# Side-chain substitutions in a minibinder against a SUKH-3 immunity protein

The target was a SUKH-3 immunity protein from Actinomycetes. Its binding site combined strands, loops and a short helical stretch, with hydrophobic side chains lying among acidic and basic ones.

Target sequence: MAVVDSFSPEVVRALTASGWEPGRHVDVEPWDRVLRSEGYHLSELVRDLLESLGGLRVHPVGQGEYRAALLFEPELAGSGAYDIAEELEDMFHQRFYPVAEWISNSCVFVGERGQVASYDDIEMLDLGNTVNDAVELIVVCSRPPRVIRSVH

Starting sequence of the 92-residue minibinder: GPEEELAELRARSRLKLEKALERLEKRFERAGQPEETYLEVRRDFLEAFDRPAETVEELQEQMEAIMEALFDASLTLHALEALRAAEELARQ

Binder helix 1 lay mainly against target D120, D121 and I122, while helix 3 ran from the target loop bearing R67, past R57 and L71, to E75 and L76. Each step made a substitution in the template, the best design up to that point. All structures and binding outcomes described here were computed, not measured.

## 1. F71->Q

The substitution F71->Q, in binder helix 3, was predicted to improve binding greatly. Phenylalanine had rested against target R57, L71 and L76. Glutamine kept the L71 contact and hydrogen-bonded to the backbone of target A69, while binder E68 gained a salt bridge with target R57. A slimmer, polar side chain probably suited this spot because it could satisfy a backbone group that an aromatic ring could not. This variant became the template.

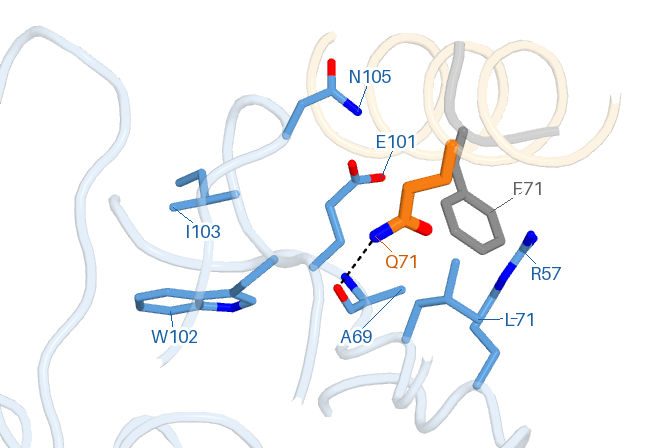
Binder F71->Q near target R57, A69 and L71, with the old side chain gray, the new one orange and target residues blue. The close-ups each come from a single predicted structure, whose polar contacts are dashed; the text goes by what most predictions agree on, which may be fewer bonds.

## 2. L75->Y

Predicted binding was far weaker with L75->Y in helix 3, and leucine was retained. It had packed against target L71, E73 and L76, whereas tyrosine engaged only E73, adding a hydrogen bond there. Binder E68 also lost its hold on target H59. The new polar bond apparently could not compensate for the lost hydrophobic packing.

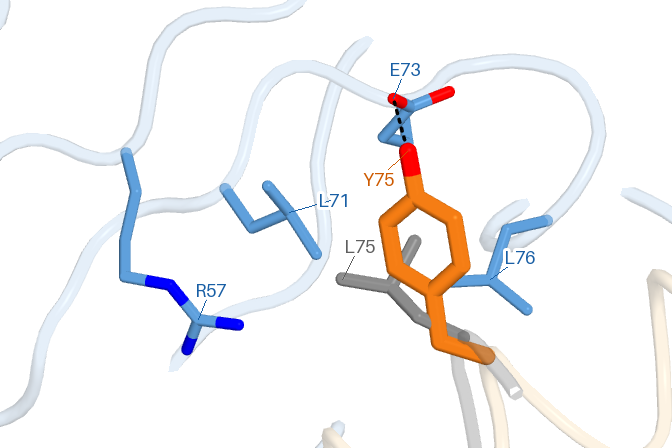
Binder L75->Y beside target L71, E73 and L76.

## 3. L70->M

With L70->M in helix 3, the design ranked about the same, so the template stood. Leucine and methionine each only grazed target N105, suggesting that this exchange of hydrophobic side chains mattered little to the interface.

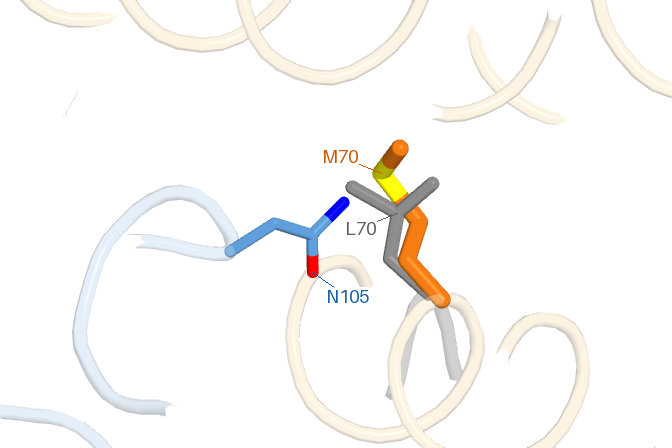
Binder L70->M with target N105.

## 4. R23->E

The calculation disfavored R23->E in helix 1, and it was not kept. Arginine had lain against target N105 and formed a salt bridge with D121. Glutamate gave up those contacts and placed a negative charge near the same aspartate, making repulsion a likely cause.

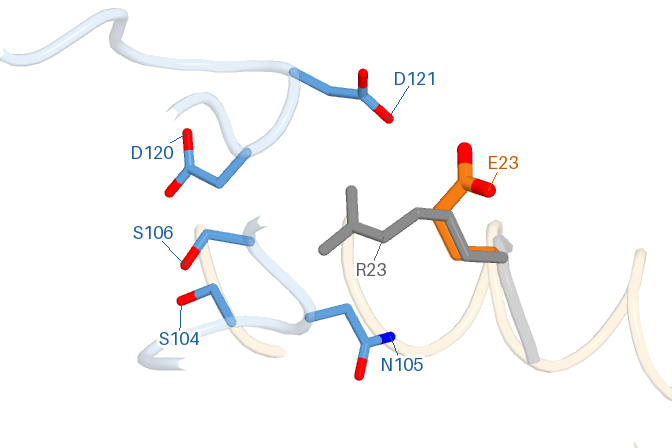
Binder R23->E near target N105, D120 and D121.

## 5. R12->V

Predicted binding was essentially unchanged by R12->V in helix 1, and the template kept arginine. A salt bridge with target E65 gave way to packing against target H152. The bridge may have contributed little, or the new contact may have offset its loss.

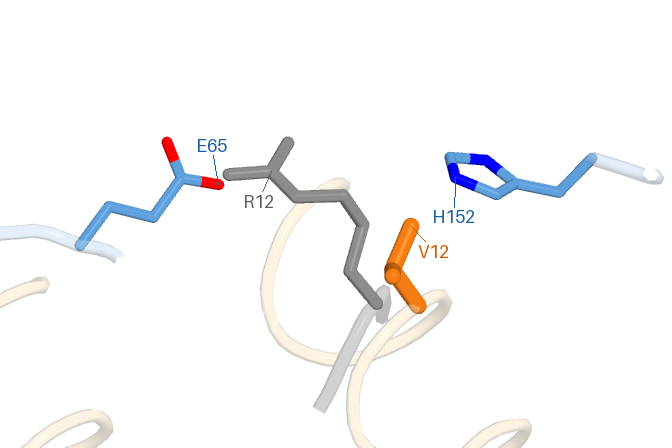
Binder R12->V with target E65 and H152.

## 6. E64->L

The variant carrying E64->L in helix 3 was predicted to bind more tightly and became the template. Glutamate had packed and formed a salt bridge with target R67; leucine packed against both R67 and A68. Binder E61 took over the pairing with target R67, so the design seems to have gained nonpolar contact while still balancing that charge.

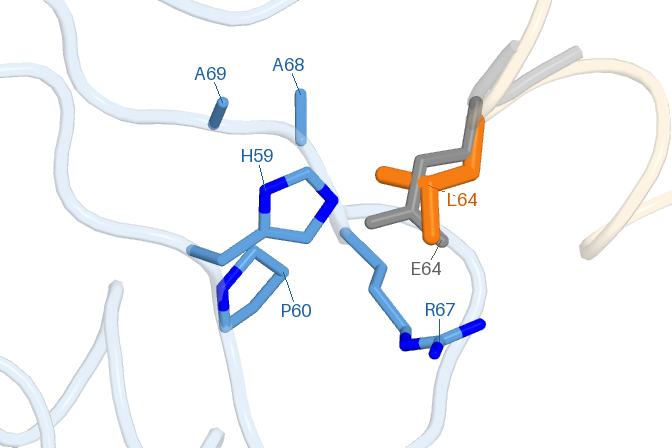
Binder E64->L beside target P60, R67 and A68.

## 7. K16->R

The substitution K16->R in helix 1 left the ranking much as it was and was not adopted. Lysine had formed salt bridges with target D120 and E123 and touched I122. Arginine paired with target E65 and E123 and touched I103 as well as I122. Either long, positive side chain appeared to suit these acidic surroundings.

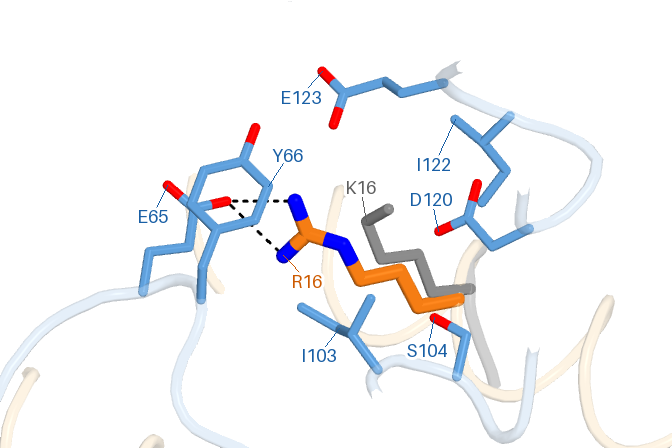
Binder K16->R among target E65, I103, D120, I122 and E123.

## 8. L75->P

The calculation strongly disfavored L75->P, and leucine stayed. Its packing against target L71, E73 and L76 shrank to a marginal contact with L71. Proline is shorter and lacks the backbone NH needed for helical hydrogen bonding, so it may also have distorted binder helix 3.

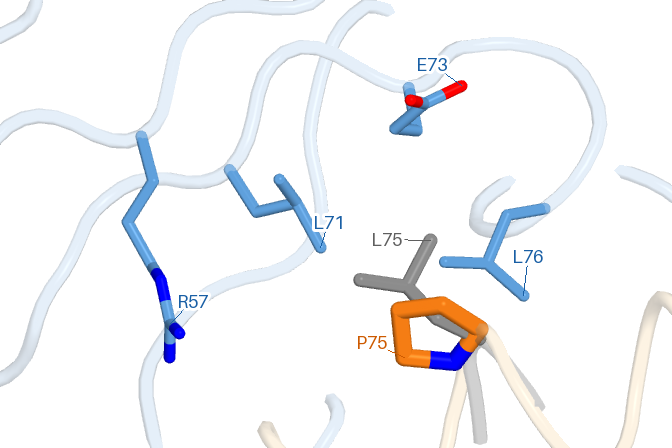
Binder L75->P beside target L71, E73 and L76.

## 9. K16->Q

The design with K16->Q was predicted to bind more weakly and was set aside. Glutamine touched target I103, but lost lysine's salt bridges with D120 and E123 and its contact with I122. Since arginine had been tolerated, the missing positive charge was the likely cause.

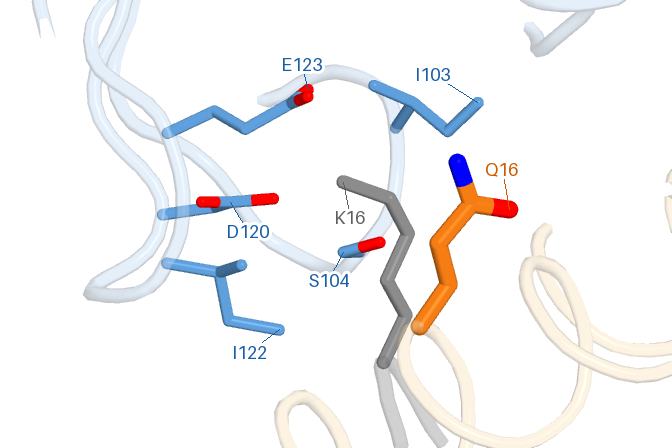
Binder K16->Q near target I103, D120, I122 and E123.

## 10. E61->Q

Introducing E61->Q in helix 3 made no appreciable difference to predicted binding, and glutamate remained. The salt bridge with target R67 became a hydrogen bond, suggesting that a neutral polar partner served this arginine about equally well.

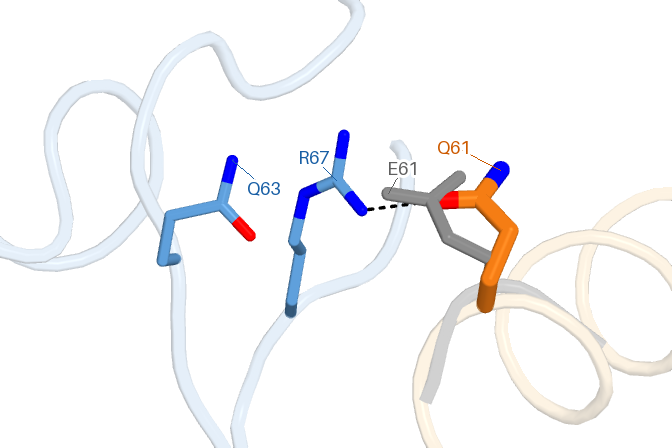
Binder E61->Q with target Q63 and R67.

## 11. L77->D

The variant with L77->D in helix 3 ranked far worse and was discarded. Neither side chain contacted the target consistently, so direct contacts did not explain the result. Aspartate, charged and poorly suited to helices, may have disturbed the binder's own fold. Nearby, binder Q71 lost a hydrogen bond to the backbone of target E101, and binder L75 lost contact with target L76.

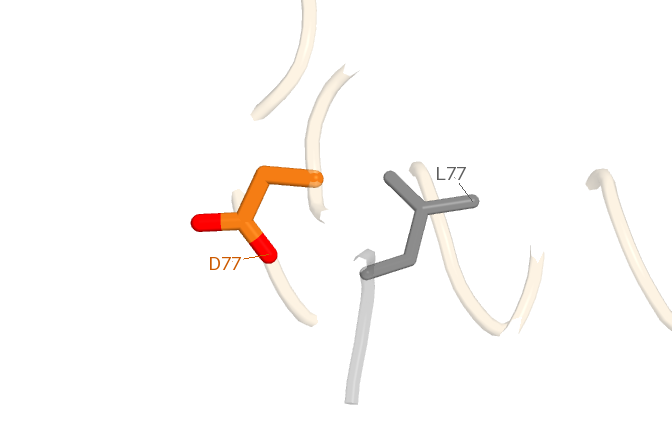
Binder L77->D, with no target residue close enough to be drawn.

## 12. R23->Q

The calculation was indifferent to R23->Q, which was not carried forward. Arginine had hydrogen-bonded to the backbones of target S104 and D120, touched N105 and formed a salt bridge with D121. Glutamine simply hydrogen-bonded to D121. Set beside the glutamate result, this suggested that avoiding a negative charge here mattered more than supplying a positive one.

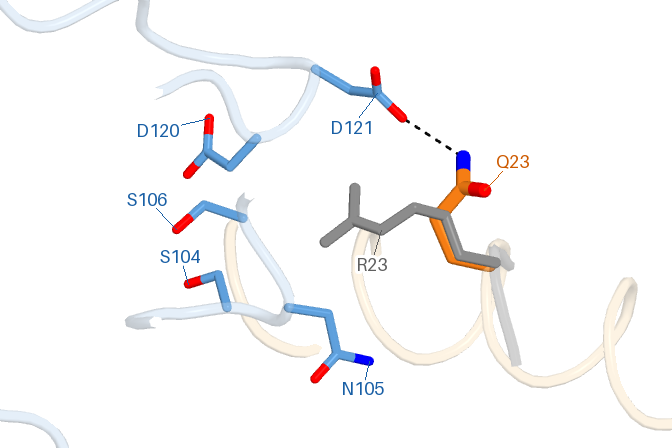
Binder R23->Q near target S104, N105, D120 and D121.

## 13. H78->V

The substitution H78->V in helix 3 was predicted to impair binding, so histidine was kept. It had spanned target E75 and L76, while valine reached only L76. Valine's shorter reach may explain the decline, although binder Q71 also lost its bond to the backbone of target E101.

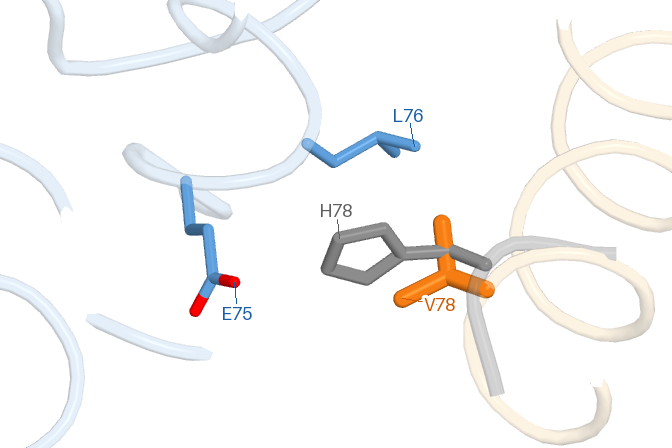
Binder H78->V with target E75 and L76.

## 14. L64->Y

Predicted binding was stronger with L64->Y, which entered the template. Tyrosine preserved leucine's packing against target R67 and A68, extended it to P60 and hydrogen-bonded to H59, while binder E68 lost its own bond to that histidine. Aromatic rings pack well against proline, and broader coverage of this loop would fit the progression from glutamate through leucine to tyrosine.

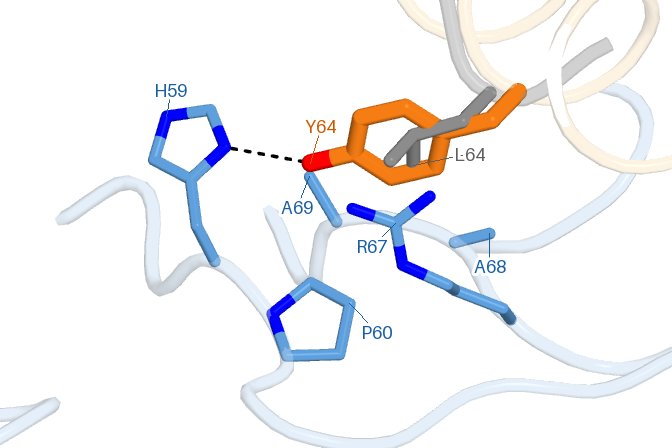
Binder L64->Y beside target H59, P60, R67 and A68.

## 15. Q60->H

The design with Q60->H in helix 3 ranked level with the template and did not replace it. Both side chains lay against target G64 and E65. Histidine added a hydrogen bond to the E65 backbone, perhaps worth little in competition with water.

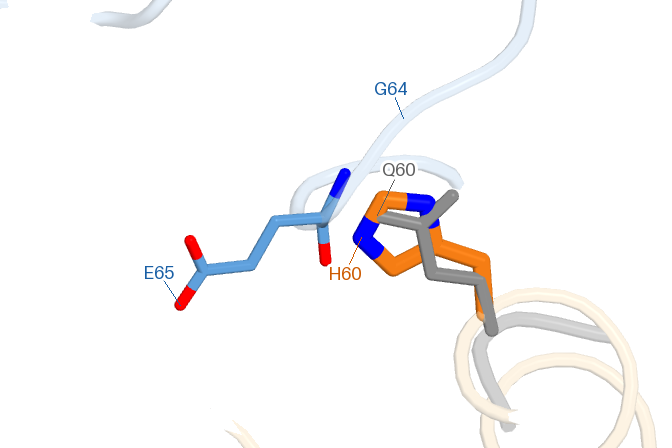
Binder Q60->H with target G64 and E65.

## 16. K16->I

With K16->I, the design was predicted to bind far more weakly, and lysine was retained. Isoleucine packed against target S104 and I122 but could not replace the salt bridges with D120 and E123. A nonpolar group beside these acids probably left them without a partner, in keeping with the preference for lysine or arginine.

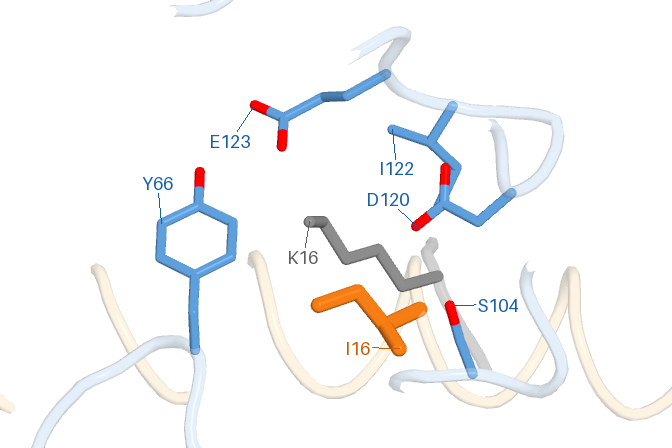
Binder K16->I among target S104, D120, I122 and E123.

## 17. M67->N

The calculation favored M67->N in helix 3, and it was carried forward. Methionine had only rested against target S104; asparagine hydrogen-bonded to that residue's backbone and packed against I103. Binder R23 also gained a bond to the backbone of target N105. These polar contacts apparently outweighed the loss of binder Y64's bond to target H59 and of binder Q71's contact with target L71.

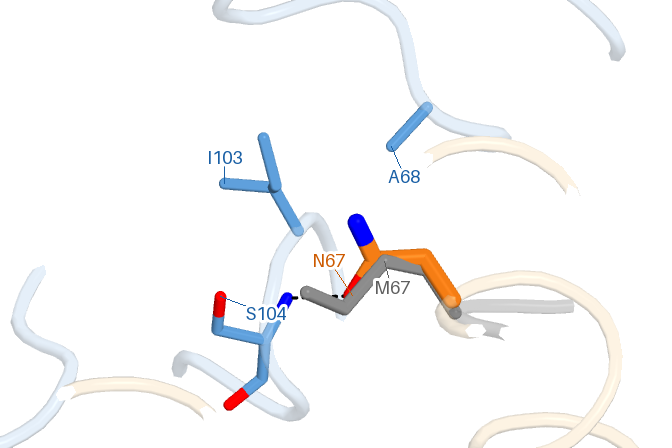
Binder M67->N near target A68, I103 and S104.

## The final design and the target's preferences

The best design combined E64->Y (by way of leucine), M67->N and F71->Q, all in helix 3. It ranked far better than the start, and its interface was predicted with confidence.

Final sequence: GPEEELAELRARSRLKLEKALERLEKRFERAGQPEETYLEVRRDFLEAFDRPAETVEELQEQMYAINEALQDASLTLHALEALRAAEELARQ

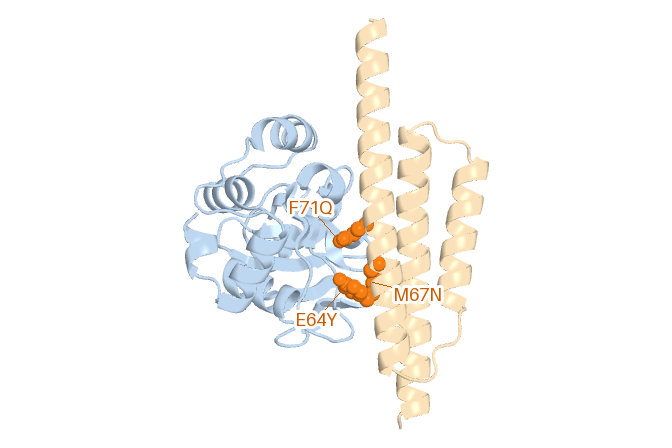
The final complex, with the target pale blue, the binder pale orange and side chains that differ from the start as orange spheres.

The predictions favored a binder whose helix 3 offered amide side chains to the target's backbone: Q71 to target A69 and E101, and N67 to target S104. On either side they favored packing, with tyrosine at binder position 64 covering target P60, R67 and A68, leucine at 75 meeting target L71 and L76, and histidine at 78 spanning target E75 and L76. In helix 1 they favored lysine or arginine at position 16, facing the acids around target E123, and arginine or glutamine at 23, facing target D121. Binder positions 12, 60, 61 and 70 each tolerated the one alternative tried.

The calculation disfavored removing the positive charge at binder position 16, placing an acid at 23 or 77, putting tyrosine or proline at 75, and shortening 78 to valine. An added hydrogen bond did not by itself ensure stronger predicted binding; the favored substitutions also kept or established packing against the target.